# Side-chain variants of a minibinder against a methyltransferase THUMP domain

The target was the THUMP domain of ribosomal RNA large subunit methyltransferase K/L from Methylococcus capsulatus. Its binding site comprised an exposed strand and the neighbouring helices and loops.

Target sequence: TAYRVCLWSRLANRILMSLDRFAAATPEALYDGVQRTDWGRHFGPGATLAVDFSSRRSAITHTLFGAQKVKDAIADQFLEHCGRRPSVRLERPDIRINVHLDADQAVIGLDL

Starting binder, 88 residues: GEDYDLYLGTQELEDDDGNPLYLSEVFFYPKGETDLPLMEVQFYHYEPLSRKEIYRRAIALLESKNFQGEFNLAKEKMIEAIKEEIAQ

Predicted starting complex, target first:
């Protein structure tokens, strides 16, 4: 039917490029760690972005809260550096950012 | 070649209908890096695949996407590393 989602769309192949690994035991440490990346090297403030956040064995257990901290850190950096903020788009973003937190260690990268 | 490390792994999962499904991953580490891969390729498949077949599919996925700048350089290095590994 027109409403069936193809099973293969849920099994998307991925190419991930890791950018950094840092300690993120608190939301503040997560924010600061994300700030370590120069986001302007990877995309411009006109790009749309989405953040996929997952965690295991961490005090930061709410994925929406973690994702928002990452979005804020990136947006704040663009605002400070060039006076503009990137837009968030959950569907078909220009840039998909992946963050996985295992205990107090975060790995951040791009889903290409 | 000698300037990289490659790791390959496959795990069995289940699709939404409960059928067995495999997730294969290829990790590319520049020499001297032990914790953070530069690039990772992952894909799902329903049939068991040999090590060489997994590597070949990783190349096909990498070649199917156009990258720019540092991303393209990383892609090219990973492809070269895989080709060298298959040739052994």
């Amino acid at each position: 039917t027109a409403y069936r989602v193809c099973l293969w769309s849920r099994l998307a192949n991925r190419i991930l490029m890791s950018l950094d690994r840092f300690a993120a035991a608190t939301p503040e440490a997560l924010y600061d760690g994300v700030q370590r990346t120069d986001w302007g090297r990877h995309f411009g403030p006109g790009a749309t972005l989405a953040v996929d956040f997952s965690s295991r064995r961490s005090a930061i257990t709410h994925t929406l809260f973690g994702a928002q901290k990452v979005k804020d850190a990136i947006a704040d950096q663009f605002l400070e550096h060039c006076g503009r903020r990137p837009s968030v788009r959950l569907e078909r973003p220009d840039i998909r950012i992946n963050v996985h937190l295992d205990a107090d260690q975060a790995v951040i990268g791009l889903d290409l | 070649g000698e300037d990289y490390d490659l790791y390959l792994g496959t795990q069995e999962l289940e699709d939404d209908d409960g059928n067995p499904l495999y997730l294969s991953e290829v990790f590319f580490y520049p020499k001297g890096e032990t914790d953070l891969p530069l690039m990772e390729v992952q894909f799902y498949h329903y049939e068991p695949l040999s090590r060489k077949e997994i590597y070949r599919r990783a190349i096909a996925l990498l070649e199917s996407k156009n990258f720019q700048g540092e991303f393209n350089l990383a892609k090219e290095k990973m492809i070269e590393a895989i080709k060298e590994e298959i040739a052994q």

The binder's third strand paired with the target strand from Arg14 to Ser18, while its helices and their connecting loop covered target Ile15, Met17 and Leu112. All structures and effects on binding described here were computed, and none was measured. Each variant carried swaps in the binder and was compared with the parent sequence, the best design up to that point.

## 1. Glutamine in place of Glu40

Binder Glu40, in the third strand, lay against target Leu16 and shared a backbone hydrogen bond with it. The glutamine variant was level with the parent sequence by the score and was not kept. Both contacts survived, suggesting that the charge was dispensable, and binder Asp35 gained a salt bridge to target Arg21.

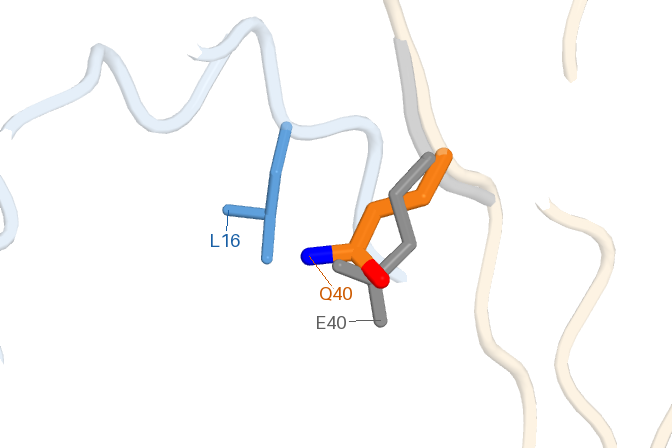
Glutamine (orange) in place of Glu40 (gray), beside target Leu16 (blue). Here and below, any dashes link polar atoms that lie close in one sampled model; the text counts only contacts that most of the models share.

## 2. Isoleucine in place of Glu40

The same glutamate opposite target Leu16 became a branched hydrophobic residue. The score was about the same, and glutamate stayed. Isoleucine lost the packing but kept the hydrogen bond, so this position probably contributed mainly through its backbone.

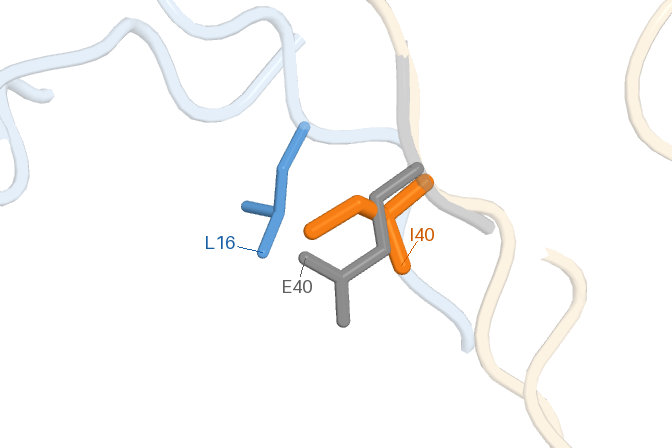
Isoleucine in place of Glu40, beside target Leu16.

## 3. Aspartate in place of Leu36, asparagine in place of Tyr46

Both swaps fell in binder loops, where Leu36 rested on target Ser18 and Asp20, and Tyr46 grazed target Leu11. The pair was inferior by the score and was dropped. Aspartate formed a salt bridge with target Arg21 but lost leucine's packing, while asparagine made no lasting contact. This variant alone could not apportion the cost.

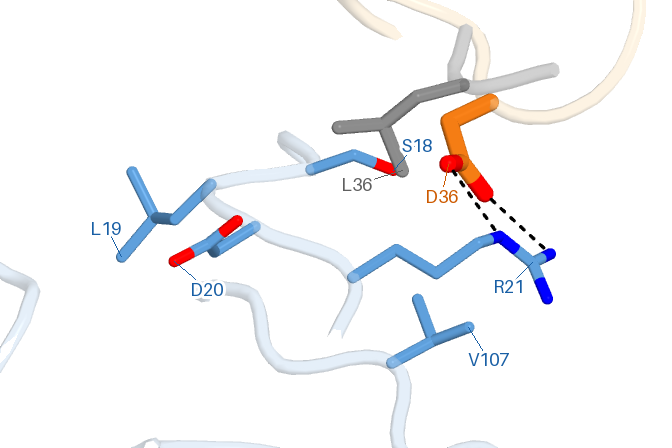
Aspartate in place of Leu36, with target Ser18, Asp20 and Arg21.

## 4. Tyrosine in place of Glu70

In the binder's second helix, Glu70 made a salt bridge to target Arg41 and a hydrogen bond to target His42. Tyrosine was comparable by the score, leaving the parent sequence unchanged. It kept the hydrogen bond and lay against target Met17 and His42, perhaps offsetting the lost salt bridge.

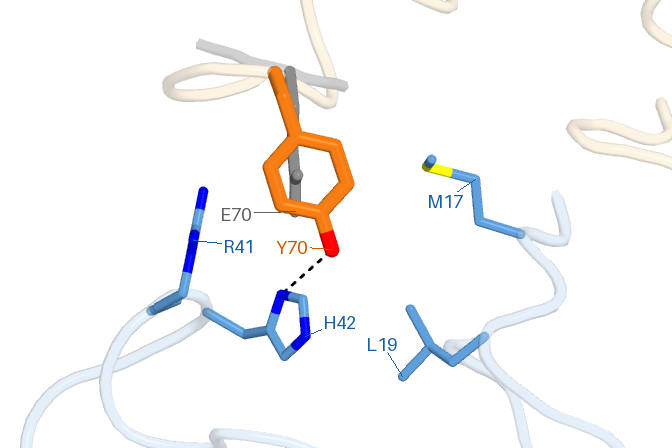
Tyrosine in place of Glu70, with target Met17, Arg41 and His42.

## 5. Aspartate in place of Leu36

Binder Leu36, which contacted target Ser18 and Asp20, was now replaced alone. By the score this variant was inferior, and leucine stayed. No reliable bound arrangement emerged, so the new contacts were unknown. Lost packing or repulsion from target Asp20 could account for both variants with aspartate here.

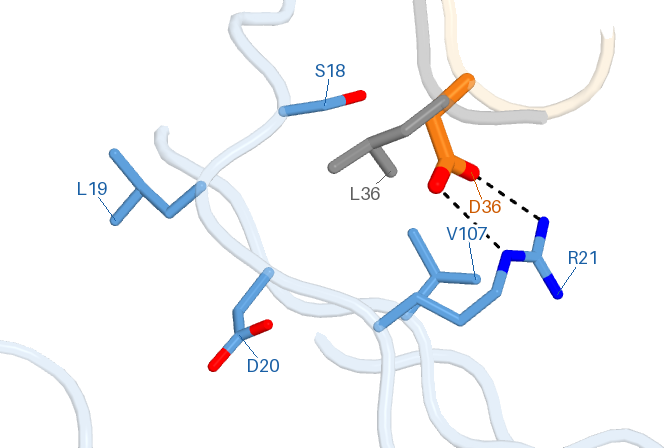
Aspartate in place of Leu36, near target Ser18, Asp20, Arg21 and Val107.

## 6. Tyrosine in place of Gln42

Gln42, in the binder's third strand, leaned on target Arg14 and was hydrogen-bonded to it backbone to backbone. Tyrosine was far inferior by the score and was discarded. The complex could not be modelled with confidence, although one possibility is that the bulky ring obstructed strand pairing.

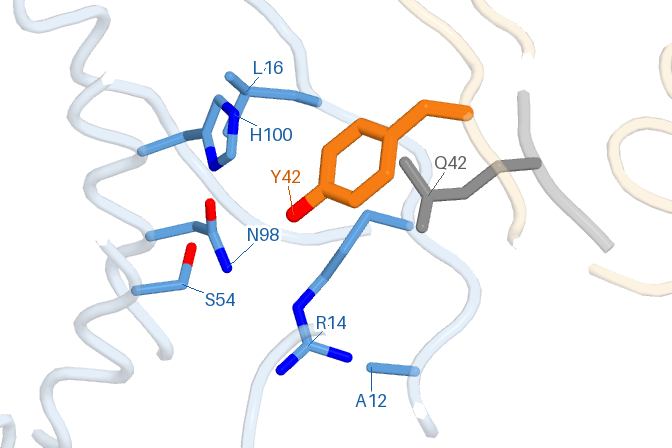
Tyrosine in place of Gln42, with target Ala12, Arg14, Leu16 and His100.

## 7. Alanine in place of Phe71

From the binder's second helix, Phe71 reached target Met17, Leu110 and Leu112. The alanine variant was superior by the score and became the parent sequence. Of those partners only Leu112 remained, and binder Asp35 gained a salt bridge to target Arg21. That bridge had brought no benefit in variant 1, so relief of crowding by the ring seemed the likelier cause.

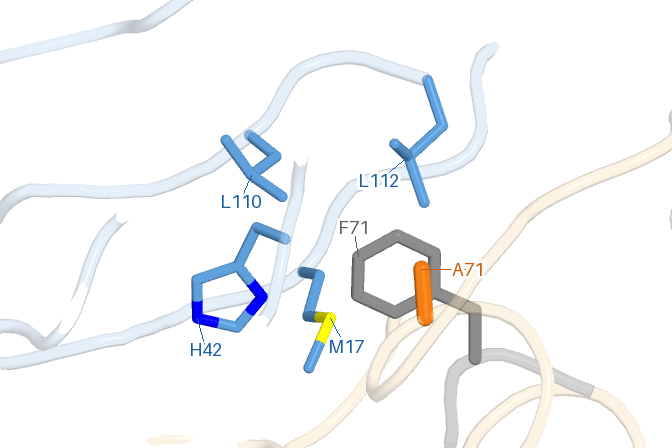
Alanine in place of Phe71, with target Met17, Leu110 and Leu112.

## 8. Leucine in place of Tyr44

Tyr44, in the binder's third strand, sat against target Leu11. The score hardly moved with leucine, and tyrosine was retained. Leucine only brushed target Trp8 and Ala12, and binder Phe43 lost contact with target Asn13, suggesting some tolerance of looser packing here.

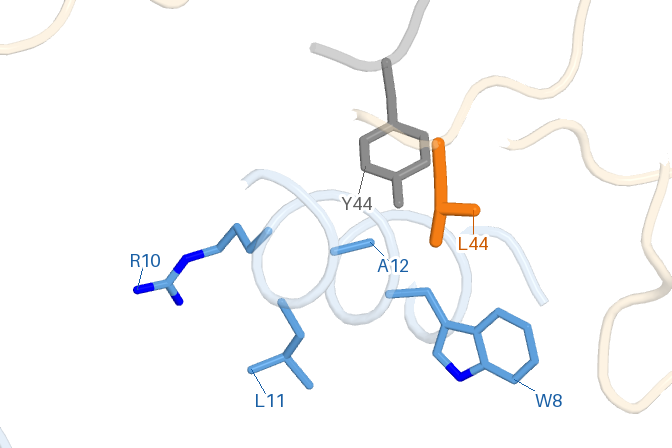
Leucine in place of Tyr44, with target Trp8, Leu11 and Ala12.

## 9. Proline in place of Asp16, leucine in place of Phe43

In the parent sequence, loop residue Asp16 had no stable target contact, while Phe43 in the third strand touched target Asn13. Together the swaps were superior by the score, and both were carried forward.

Proline settled against target Leu7 and Trp8, and leucine kept the Asn13 contact. Binder Asp15 also met target Trp8, binder Asp17 formed a salt bridge with target Arg4, and binder Tyr44 reached target Ala12. Proline restricts the backbone and may have steadied the loop against this hydrophobic patch, but neither swap was tested alone.

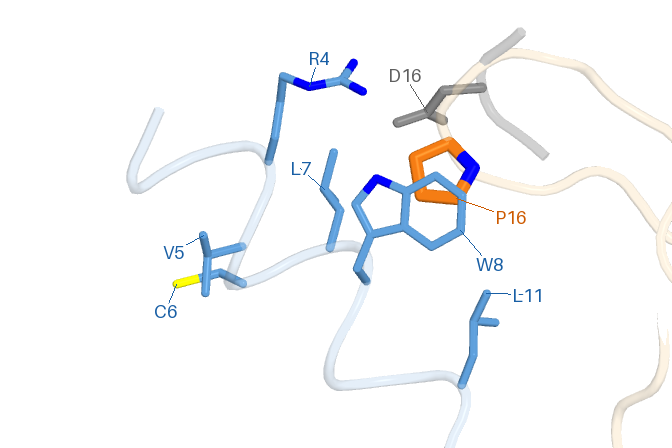
Proline in place of Asp16, with target Arg4, Leu7 and Trp8.

## 10. Arginine in place of Met39

Met39, in the binder's third strand, covered target Ile15. Arginine proved far inferior by the score and was rejected. It left Ile15 for target Met17 and hydrogen-bonded to the backbone of target Ser18. Binder Leu36 lost its packing on target Ser18 and Asp20, and binder Pro37 its hydrogen bond to that serine. A charge probably suited this hydrophobic region poorly and unsettled the adjoining loop.

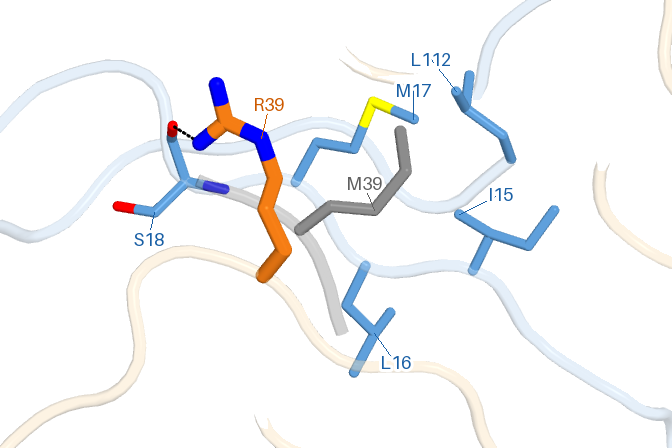
Arginine in place of Met39, with target Ile15, Met17 and Ser18.

## 11. Valine in place of Leu61

Leu61, in the binder's first helix, touched target Asn13 and Ile15. Valine was on a par by the score and was not adopted. It reached both residues, so a shorter hydrophobic side chain apparently sufficed. Binder Lys65 gained packing with target Leu112, while binder Leu43 parted from target Asn13.

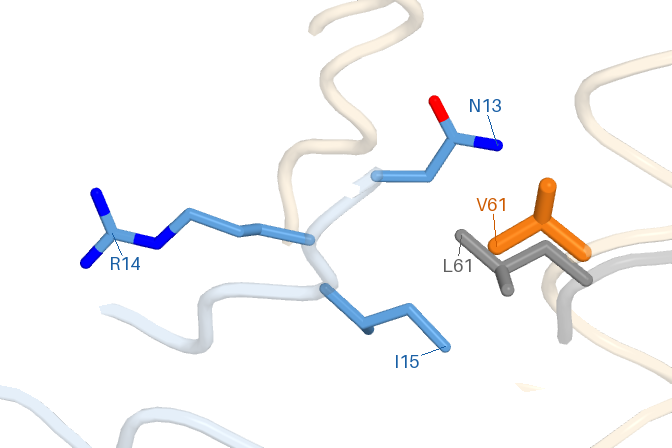
Valine in place of Leu61, with target Asn13, Arg14 and Ile15.

## 12. Glutamate in place of Val41, phenylalanine in place of Ala71

Binder Val41, in the third strand, skimmed target Arg14 and Ile15, and binder Ala71 contacted target Leu112. The combination was inferior by the score, and neither swap was kept. Glutamate lay against target Ile15, phenylalanine met target Met17 and Leu112, and binder Leu36 lost target Asp20. A penalty for restoring the ring would agree with variant 7, although a charge beside the isoleucine may also have been costly.

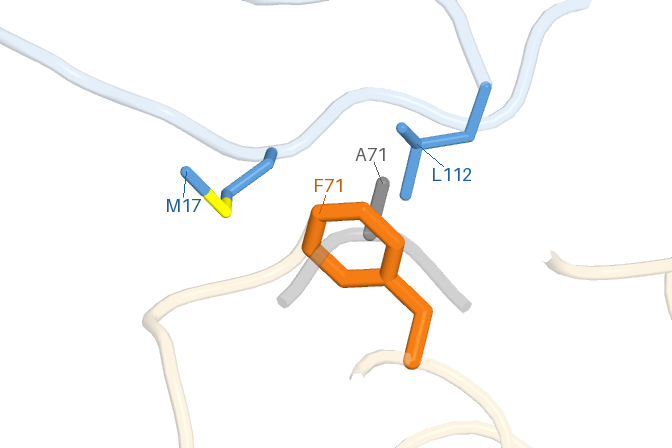
Phenylalanine in place of Ala71, with target Met17 and Leu112.

## 13. Glutamate in place of Asp17

Binder loop residue Asp17 formed a salt bridge with target Arg4. The longer acid was about equal by the score, so aspartate remained. Glutamate preserved the bridge and added packing with target Trp8, which seemingly counted for little.

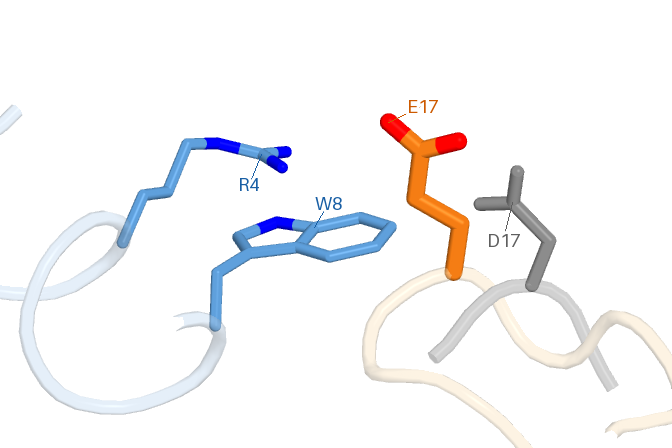
Glutamate in place of Asp17, with target Arg4 and Trp8.

## 14. Valine in place of Ala74

Ala74, in the binder's second helix, had no persistent contact with the target. Valine was superior by the score and entered the parent sequence. It only grazed target Met17, and binder Pro37 and Leu38 lost their backbone hydrogen bonds to target Ser18. These contacts did not explain the gain.

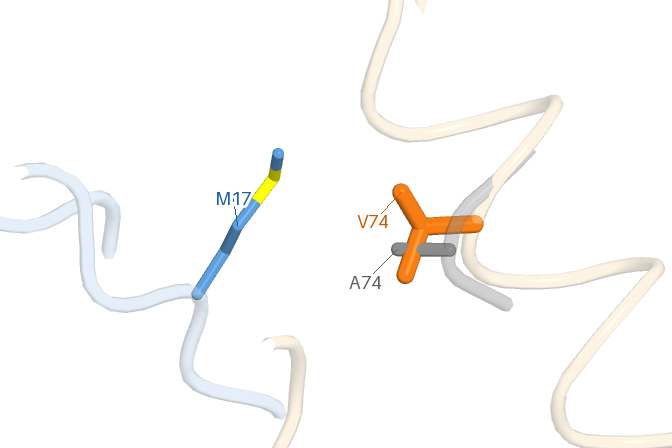
Valine in place of Ala74, near target Met17.

## 15. Asparagine in place of Asp17

This swap neutralised the binder aspartate that paired with target Arg4. By the score the variant matched the parent sequence, which was retained. Asparagine lost the salt bridge and made only glancing contact with target Trp8, implying that the bridge added little to predicted binding.

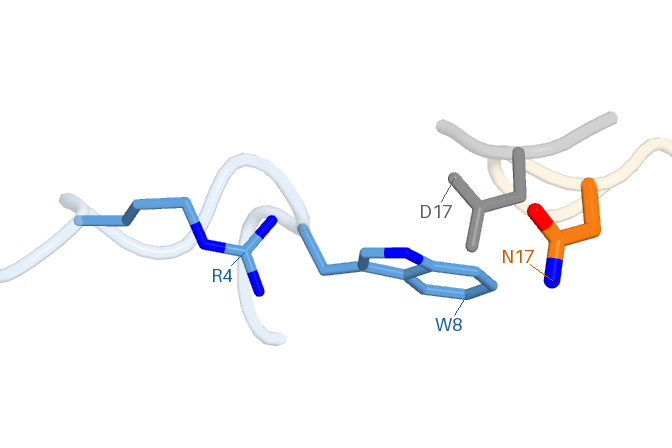
Asparagine in place of Asp17, with target Arg4 and Trp8.

## 16. Tyrosine in place of Glu70

Binder Glu70 now rested on target Arg41 and His42, with a salt bridge and a backbone hydrogen bond to the arginine. Tyrosine was again level by the score and was not kept. It preserved all but the salt bridge, and both it and binder Val74 gained packing with target Met17. Hydrophobic contact may again have compensated for the charge pair.

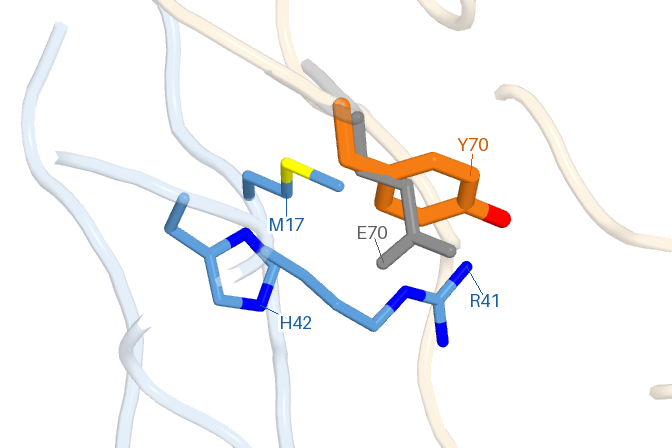
Tyrosine in place of Glu70, beside target Met17, Arg41 and His42.

## 17. Phenylalanine in place of Leu61

An aromatic ring replaced the binder leucine over target Asn13 and Ile15. The score was essentially unchanged, and leucine stayed. Phenylalanine kept both contacts and added target Arg14, while binder Lys65 lost its hydrogen bond to the backbone of target Leu112. As with valine, size seemed to matter little.

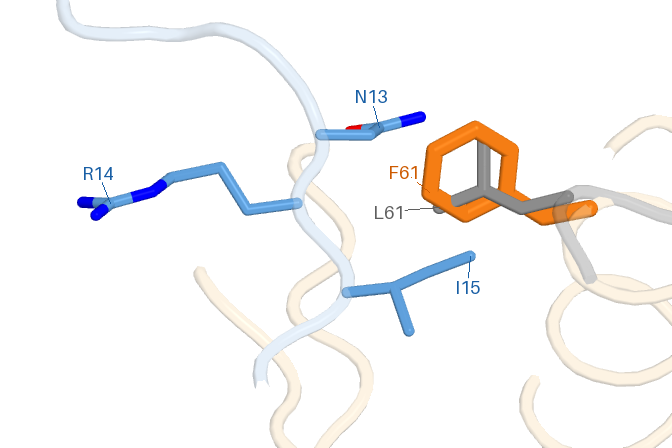
Phenylalanine in place of Leu61, with target Asn13, Arg14 and Ile15.

## The final design and the target's preferences

Variant 14 was the best overall, far superior to the start by the score and with a confidently predicted interface. It carried proline in place of Asp16, leucine in place of Phe43, alanine in place of Phe71 and valine in place of Ala74.

Final sequence: GEDYDLYLGTQELEDPDGNPLYLSEVFFYPKGETDLPLMEVQLYHYEPLSRKEIYRRAIALLESKNFQGEANLVKEKMIEAIKEEIAQ

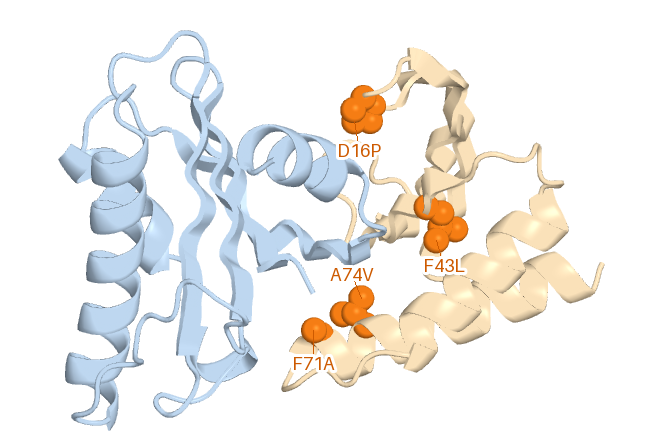
The final complex, with the target pale blue, the binder pale orange and side chains that differ from the start as orange spheres.

The predictions favored a binder that paired its backbone at positions 40 and 42 with target Leu16 and Arg14, and surrounded target Ile15 with its own hydrophobic Met39, Leu61, Leu62 and Phe67. Elsewhere on the binder they favored leucine at 36, glutamine at 42, a small residue at 71, valine at 74, and proline at 16 together with leucine at 43. Binder positions 17, 40, 44, 61 and 70 tolerated the alternatives tried.

The binder swaps most disfavored were arginine at 39 and tyrosine at 42, followed by aspartate at 36 and phenylalanine at 71; glutamate at 41 remained suspect but was never isolated. Overall, predicted binding seemed to depend more on well-fitted side chains around the paired strands than on additional contacts or salt bridges.